The target was a cysteine proteinase inhibitor from Vitis vinifera.

Target sequence: MAQVQPYRNMAPLKLDGANTQIDLGGKITTLESKLWTPNHDEDLLQLLGMFSVMEHNREKGCSLKFVNTYEGWYQTLPQNRGTLHKIHLVATDKGVPGNYEACVWEKNCTQDWKKMNLPLDAHLMKIHLELVYFIRLCPEIEPRA

Starting minibinder, 72 residues: MKKKKKRFRKYISLRAIYVLLRVLQSVDDNDEGGENGEQFKKIARNIYRRYRKNGGRSDKSDRFSKILKYLE

Co-folded model of the target and the binder:
Amino acid sequence: MAQVQPYRNMAPLKLDGANTQIDLGGKITTLESKLWTPNHDEDLLQLLGMFSVMEHNREKGCSLKFVNTYEGWYQTLPQNRGTLHKIHLVATDKGVPGNYEACVWEKNCTQDWKKMNLPLDAHLMKIHLELVYFIRLCPEIEPRA
Amino acid sequence: MKKKKKRFRKYISLRAIYVLLRVLQSVDDNDEGGENGEQFKKIARNIYRRYRKNGGRSDKSDRFSKILKYLE
Repeated sequence: MAQVQPYRNMAPLKLDGANTQIDLGGKITTLESKLWTPNHDEDLLQLLGMFSVMEHNREKGCSLKFVNTYEGWYQTLPQNRGTLHKIHLVATDKGVPGNYEACVWEKNCTQDWKKMNLPLDAHLMKIHLELVYFIRLCPEIEPRA
Repeated sequence: MKKKKKRFRKYISLRAIYVLLRVLQSVDDNDEGGENGEQFKKIARNIYRRYRKNGGRSDKSDRFSKILKYLE
């Protein structure tokens, strides 16, 4: 059995001290670790986690089952480019639970919805979420004494 | 004359509403009736319950009209 496409953990691998570089829409963006703000919006966290798992499944041909997002952070991007979310979640892979880190770009797509009196329509909303990376977390294992 | 800020307070999490609609679209496209679809229904019901508790409307012209049909 071969995977449809090997998942490569490439986006956040260029760690430079406390900084990480990722590609957001073709623009290399440096993420400073000190700019992450804890996200306490549990509803949003669950929705971001569900989105991340489903998008990862679609993109990589996986069948993860979302369980729960247990923590997350956000940064507001400069130049009104939106908000970047980093979340930690649990999903099962064929019944086996695993921890994952996902990064979701909430693009600046809904600006004037206070004026909207329309039924919500995906076309009119132009909802722009992009999964930037999705990696499996492995706890670092110290050698047993 | 007074300004009302009830839109954000009544909807509690504006970003959650947008993300919920995006997730619903993904469920419709890929996983209707599967385990992720069922988990999404639980999440959506909780968000809708909070929306109603904070004075949100439930008519079919509401932002949640698509979601209400999905939750049935």

All structures and changes in binding described here were computed, and none was measured.

## Candidate 1: position 43

The first candidate carried phenylalanine in place of Ile43, a residue in the binder's third helix that lay against target Phe66. Introducing it was predicted to raise binding, and this became the best design so far.

The ring packed against target Asp43, Gln46, Leu47 and Met50 instead of Phe66. The binder also shifted on the target, and its Asn30 gained contact with target Arg58. The broader side chain probably covered this partly nonpolar helical surface better, although the shift may have contributed.

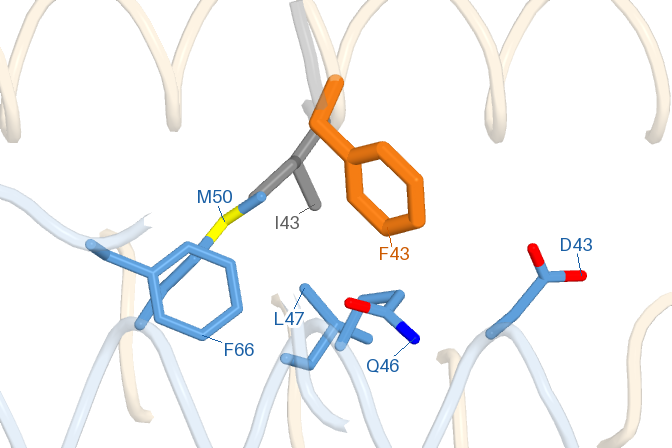
Phenylalanine (orange) in place of binder Ile43 (gray), with target Asp43, Gln46, Leu47, Met50 and Phe66 in blue. Only one of the repeated predictions is pictured each time, with dashes for its possible hydrogen bonds; some don't hold up in repeat predictions, and the text doesn't count them.

## Candidate 2: position 7

Glutamine was put in place of Arg7, which sat in the binder's first helix without lasting target contact. The substitution was predicted to be neutral for binding and was not kept.

Glutamine made no lasting contact either, which suggested that the position mattered little to recognition. Elsewhere, binder Val19 met target Leu129 and binder Glu32 met target Met54, while the salt bridge from binder Glu35 to target Lys65 was lost.

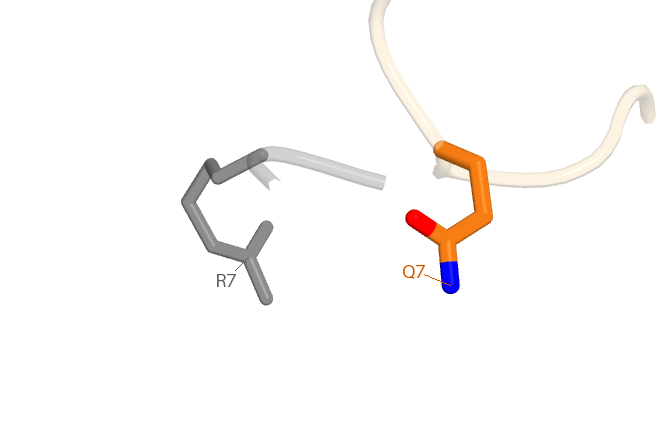
Glutamine in place of binder Arg7, with the earlier binder overlaid on the new pose and no target residue near enough to draw.

## Candidate 3: position 37

This candidate had glutamate in place of Gly37, a third-helix residue that only grazed target Met54. It was predicted to bind about as tightly as the best design so far, and glycine stayed.

Glutamate also just brushed Met54. Although it generally suits a helix better than glycine does, its added length and charge found no new partner on the target.

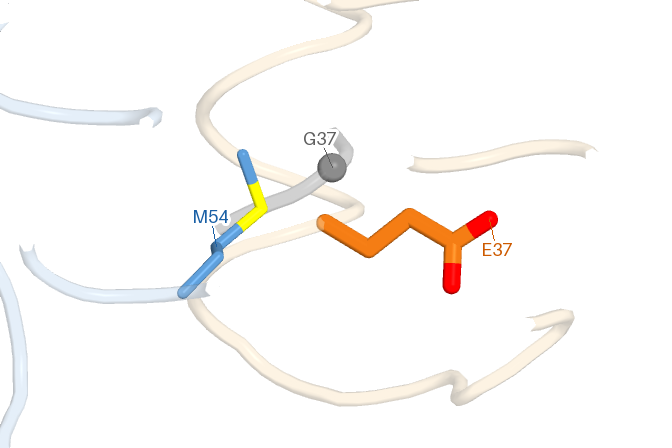
Glutamate in place of binder Gly37, beside target Met54.

## Candidate 4: position 63

Tryptophan was tried in place of Arg63, which reached from the binder's fourth helix to hydrogen-bond with the backbone of target Trp113. Relative to the best design so far, it did not appreciably alter the predicted association, and it was set aside.

The indole rested on target Leu120, as binder Leu21 now did, and binder Glu35 lost its salt bridge to target Lys65. The added nonpolar contact may have roughly offset the lost polar interactions.

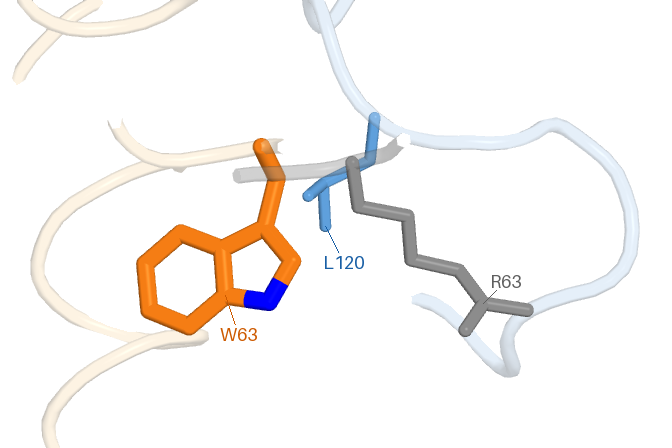
Tryptophan in place of binder Arg63 near target Leu120, with the earlier binder overlaid on the new pose.

## Candidate 5: position 21

Isoleucine went in place of Leu21, a second-helix residue that packed against target Met125. Built into the best design so far, the substitution preserved predicted binding but was not carried forward.

Isoleucine kept the Met125 contact, so the two similarly sized hydrophobic side chains appeared interchangeable here. Target Lys65 gained packing from binder Asn36 and lost its salt bridge with binder Glu35.

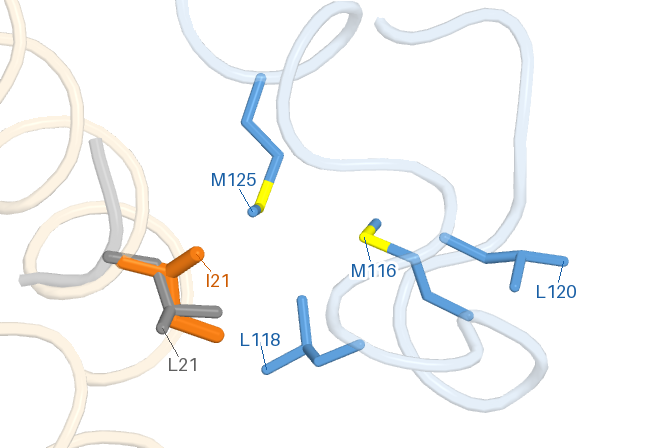
Isoleucine in place of binder Leu21, with target Met116, Leu118, Leu120 and Met125.

## Candidate 6: positions 13, 18 and 30

Three substitutions came together: glutamine in place of Ser13, asparagine in place of Tyr18 and valine in place of Asn30. Ser13, in a binder loop, had hydrogen-bonded to target Asp41. In the second helix, Tyr18 had lain against target Trp113 and Asn30 against target Arg58. Introducing all three was predicted to leave binding intact, and none was retained.

Gln13 had no lasting partner, Asn18 only skimmed target Leu124, and Val30 scarcely reached target Met54. The binder shifted, and its Arg15 and Ala16 lost their packing against target Leu44. The contacts did not explain why these losses cost so little.

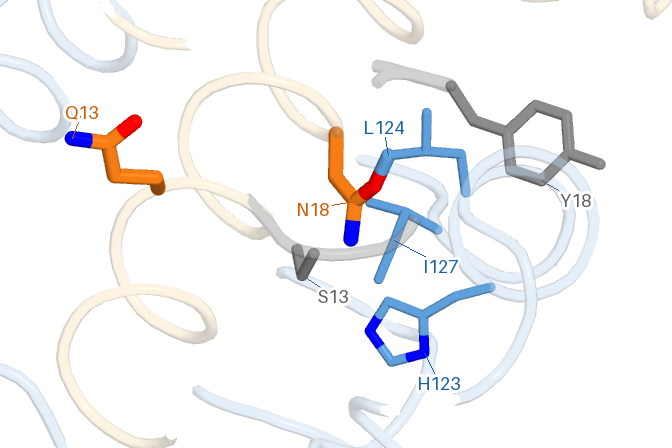
Asparagine in place of binder Tyr18 and glutamine in place of Ser13, with target His123, Leu124 and Ile127 and the earlier binder overlaid on the new pose.

## Candidate 7: position 18

Here the only substitution was leucine in place of Tyr18, whose ring lay against target Trp113. The variant was expected to bind about as tightly as the best design so far, which kept its tyrosine.

Leucine held no persistent target contact, and the salt bridge between binder Glu35 and target Lys65 disappeared. Together with the preceding candidate, this suggested that the aromatic contact at position 18 was dispensable.

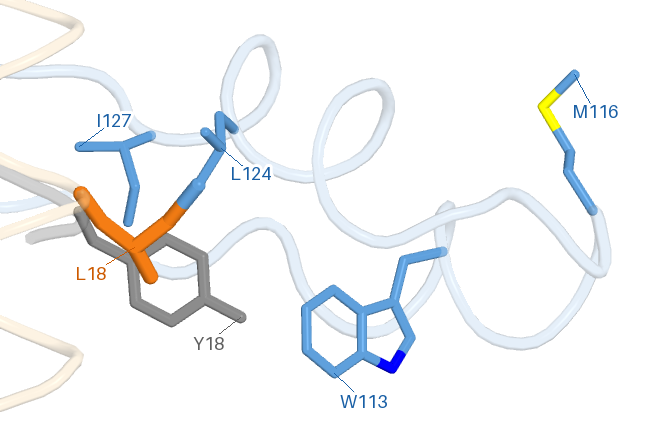
Leucine in place of binder Tyr18, with target Trp113, Met116, Leu124 and Ile127.

## Candidate 8: position 35

Arginine was put in place of Glu35, a third-helix residue that both packed against target Lys65 and formed a salt bridge with it. The substitution weakened the predicted association and was dropped.

Arginine made only glancing contact with Lys65. Loss of the salt bridge alone was an unlikely cause, since several neutral candidates had lost it too. More plausibly, the cost came from giving up the packing as well and setting a positive charge beside the lysine.

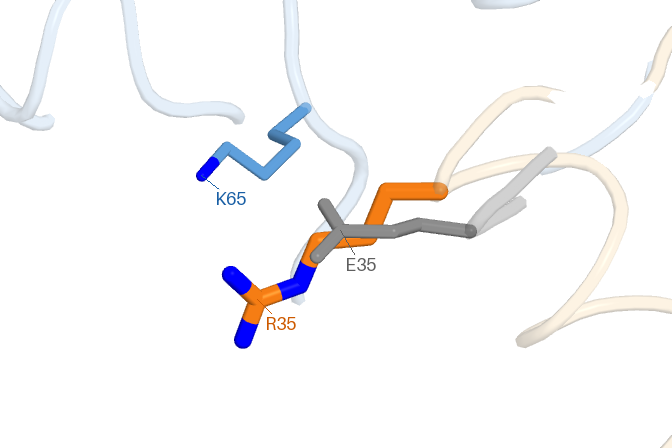
Arginine in place of binder Glu35, beside target Lys65.

## Candidate 9: position 25

This candidate carried phenylalanine in place of Gln25, which lightly touched target Ala122 from the binder's second helix. Engineered into the best design so far, it preserved computed binding and was not adopted.

The ring found no stable seat on the target, so its hydrophobic surface probably had little to offer. Binder Asn30 lost contact with target Arg58, and binder Glu35 lost its salt bridge to target Lys65, without evident penalty.

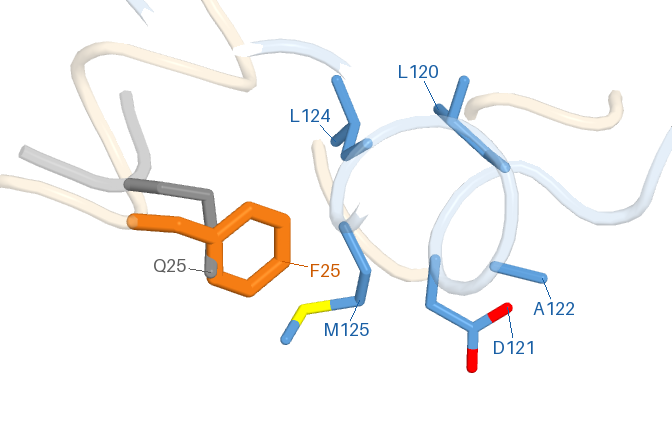
Phenylalanine in place of binder Gln25, with target Leu120, Asp121, Ala122, Leu124 and Met125.

## Candidate 10: position 16

Arginine went in place of Ala16, a small second-helix residue resting on target Leu44. Introducing it was predicted to leave binding much as it was, and alanine stayed.

Arginine packed against target Asp41 and Asp43 and formed salt bridges with them. Binder Leu21 also met target Leu124, and binder Arg63 met target Leu120. However, binder Ser13 lost its hydrogen bond to target Asp41, and binder Glu35 its salt bridge to target Lys65. These losses, with the cost of stripping water from charged groups, may have cancelled the gains.

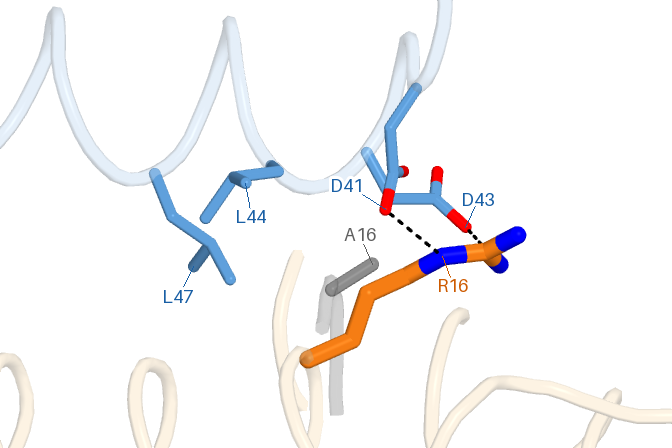
Arginine in place of binder Ala16, with target Asp41, Asp43, Leu44 and Leu47.

## Candidate 11: positions 23, 60 and 63

This candidate combined isoleucine in place of Val23, leucine in place of Lys60 and glutamate in place of Arg63. Val23, in the binder's second helix, had touched target Phe51. In the fourth helix, Lys60 had no lasting target partner, while Arg63 had hydrogen-bonded to the backbone of target Trp113. The combination was predicted to benefit binding, and all three substitutions passed into the best design so far.

Ile23 kept the Phe51 contact and extended to target Leu47 and Leu129. Leu60 did not engage the target, and Glu63 only brushed the target stretch from Asn117 to Leu120. Binder Arg22 gained a hydrogen bond to the backbone of target Ile127. Fuller packing of a hydrophobic patch by isoleucine's extra carbon was a plausible reason, but no candidate isolated any of the three substitutions.

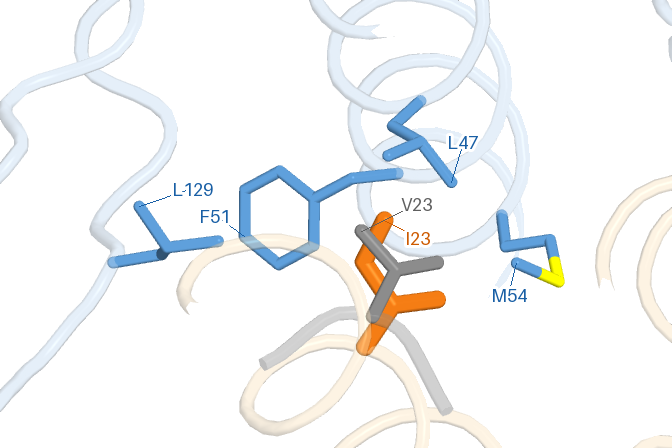
Isoleucine in place of binder Val23, with target Leu47, Phe51, Met54 and Leu129.

## Candidate 12: position 35

Tryptophan was tried in place of Glu35, which in the updated binder packed against target Lys65. The variant was predicted to bind far less tightly than the best design so far and was discarded.

Tryptophan made no sustained target contact, and binder Gln39 lost its packing against target Met50. Both arginine and tryptophan had now failed to hold the Lys65 contact, suggesting that the smaller, acidic glutamate fitted beside the lysine in a way these larger side chains could not.

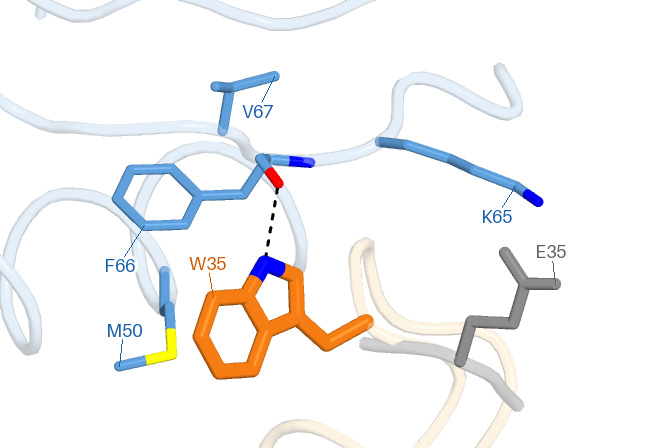
Tryptophan in place of binder Glu35, with target Met50, Lys65, Phe66 and Val67.

## Candidate 13: position 12

Aspartate was put in place of Ile12, a binder loop residue in marginal contact with target Asp43. Relative to the best design so far, it weakened the modelled association, and isoleucine was retained.

The aspartate grazed target Asp41. Farther away, binder Tyr18 lost its packing against target Ile127, and binder Arg22 and Gln39 lost hydrogen bonds to the backbones of target Ile127 and Phe66, respectively. A negative charge near the target's aspartates may have been repelled, unsettling the wider interface.

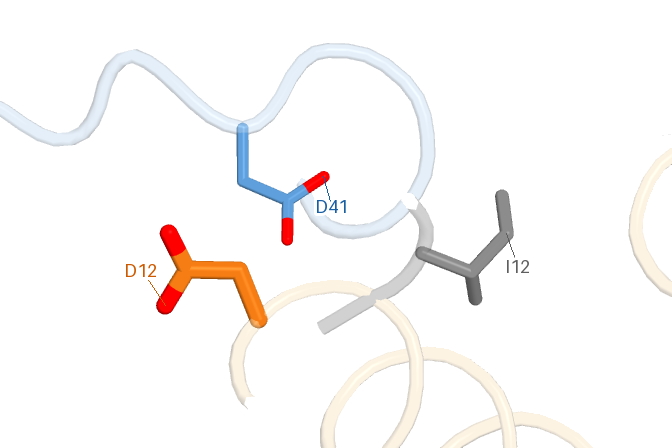
Aspartate in place of binder Ile12 near target Asp41, with the earlier binder overlaid on the new pose.

## Candidate 14: position 64

Isoleucine went in place of Phe64, a fourth-helix residue with no lasting target contact. Engineered into the best design so far, it greatly tightened predicted binding and was carried forward.

Isoleucine did not engage the target either. Binder Arg22 gained packing against target Met125, while target Ile127 lost its backbone hydrogen bond from that arginine and its contact with binder Tyr18. These exchanges did not explain so large a gain. Altered packing among the binder's own helices was one possibility.

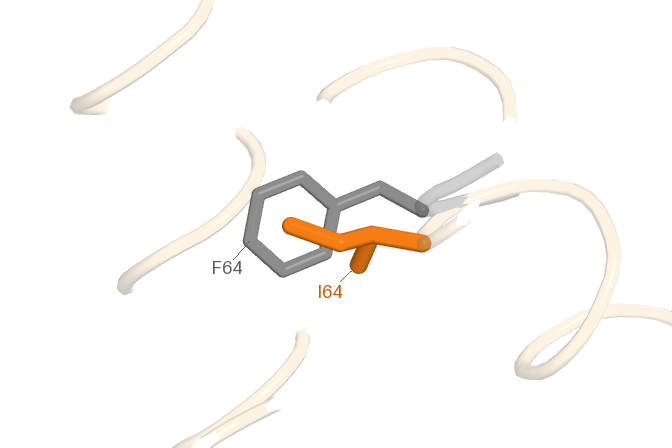
Isoleucine in place of binder Phe64, with no target residue near enough to draw.

## Candidate 15: positions 24, 34 and 62

The binder received tyrosine in place of Leu24 in its second helix, serine in place of Gly34 in a loop and glutamine in place of Asp62 in its fourth helix. None of the original residues had consistently touched the target. Introducing the set was predicted to lower binding, and it was not kept.

The new residues likewise lacked lasting target contacts. Binder Phe43 gained contact with target Asp43, and binder Asn30 parted from target Arg58. An indirect effect on helix packing or loop shape was possible, but it could not be assigned to any one substitution.

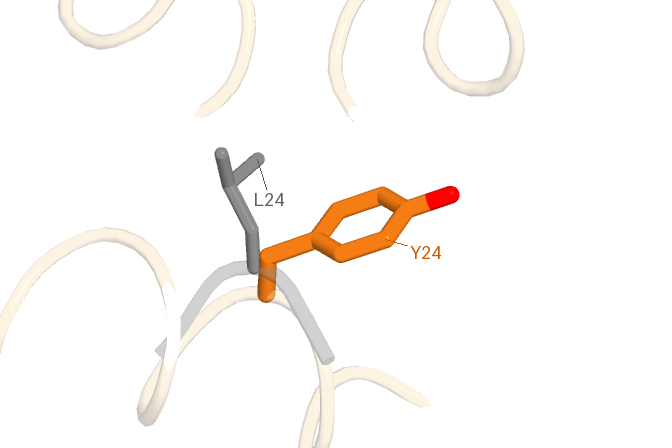
Tyrosine in place of binder Leu24, with no target residue within drawing range.

## Candidate 16: position 20

This candidate had tyrosine in place of Leu20, a second-helix residue packed against target Leu47. The substitution was predicted to be strongly detrimental to binding, so leucine stayed.

Tyrosine still touched Leu47. Binder Phe43 and Ile47 gained contact with target Asp43, while binder Asn30 lost contact with target Arg58. The contacts alone did not account for the size of the drop. The larger ring may have crowded the site or brought its hydroxyl into nonpolar surroundings.

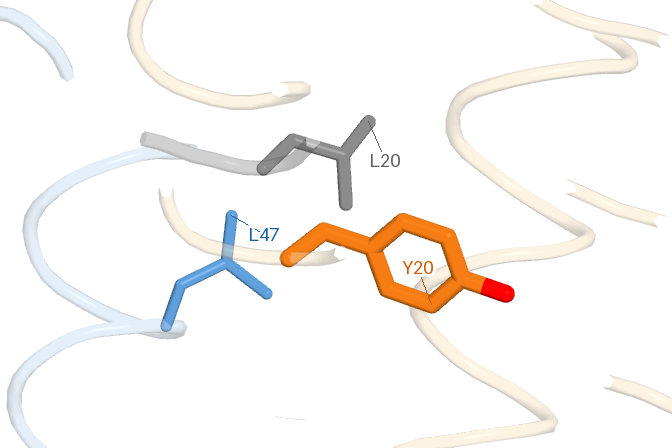
Tyrosine in place of binder Leu20, beside target Leu47.

## Candidate 17: positions 12, 21 and 63

Tyrosine in place of Ile12 was combined with tryptophan in place of Leu21 and alanine in place of Glu63. The binder's loop residue Ile12 had grazed target Asp43, while its helical Leu21 and Glu63 by now lay against target Trp113 and Leu120, respectively. The variant was predicted to bind far less tightly than the best design so far and was set aside.

Tyr12 and Ala63 held no lasting target contact, and Trp21 lay against target Leu124. The binder shifted: its Ala16 left target Leu44, its Arg22 moved from target Met125 to Ile127, and its Phe43 and Ile47 met target Asp43. The bulky indole may have displaced the binder, but its effect could not be separated from those of the other substitutions.

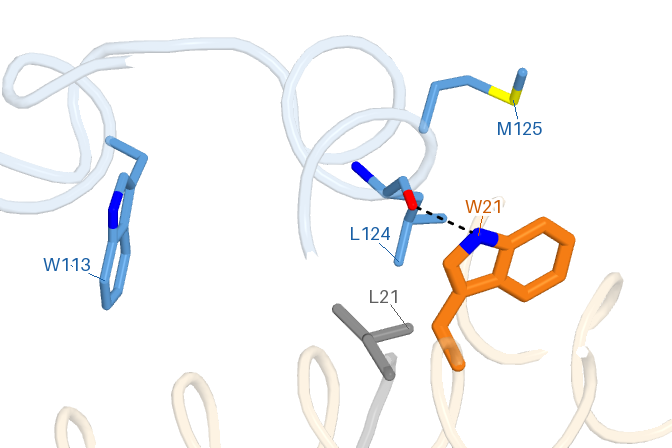
Tryptophan in place of binder Leu21, with target Trp113, Leu124 and Met125.

## The best design and what the predictions favored

Candidate 14 was the best overall, with a confidently modelled interface and far better predicted binding than the starting design. It carried isoleucine in place of Val23, phenylalanine in place of Ile43, leucine in place of Lys60, glutamate in place of Arg63 and isoleucine in place of Phe64.

Final sequence: MKKKKKRFRKYISLRAIYVLLRILQSVDDNDEGGENGEQFKKFARNIYRRYRKNGGRSDLSDEISKILKYLE

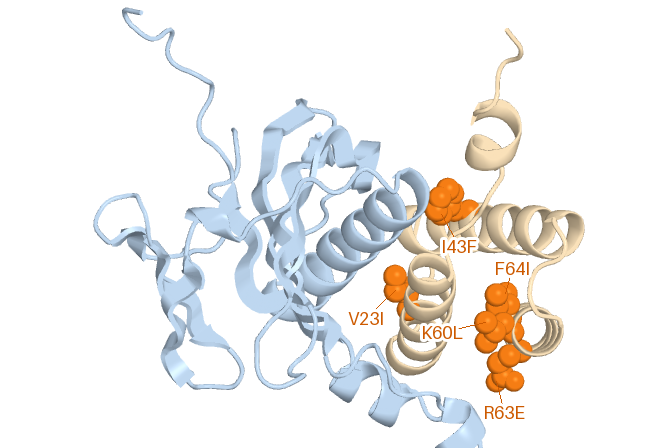
The whole final complex, with the target in pale blue, the binder in pale orange and the side chains that differ from the start as orange spheres.

The predictions favored a binder whose second and third helices covered the nonpolar surface formed by target Leu44, Leu47, Met50, Phe51 and Met54. On the binder, this meant an aromatic ring at position 43, leucine rather than tyrosine at 20 and a branched aliphatic residue at 23, supported by Ala16, Val19, Phe40 and Ile47. Away from the interface, isoleucine was strongly preferred to phenylalanine at binder position 64.

Polar contacts surrounded this core. Glutamate was the favored residue at binder position 35, beside target Lys65. In the final model, binder Arg15, Asp29 and Arg50 formed salt bridges with target Glu106, Lys126 and Asp43, respectively, and binder Asn36 and Gln39 hydrogen-bonded to the target backbone around Phe66, although none of these five positions was varied.

The predictions disfavored arginine or tryptophan at binder position 35, tyrosine at 20 and aspartate at 12, near the target's acidic residues. They gave no reward for new salt bridges from position 16 that came at the expense of existing contacts, or for larger side chains at 25 and 37 that found no firm partner on the target.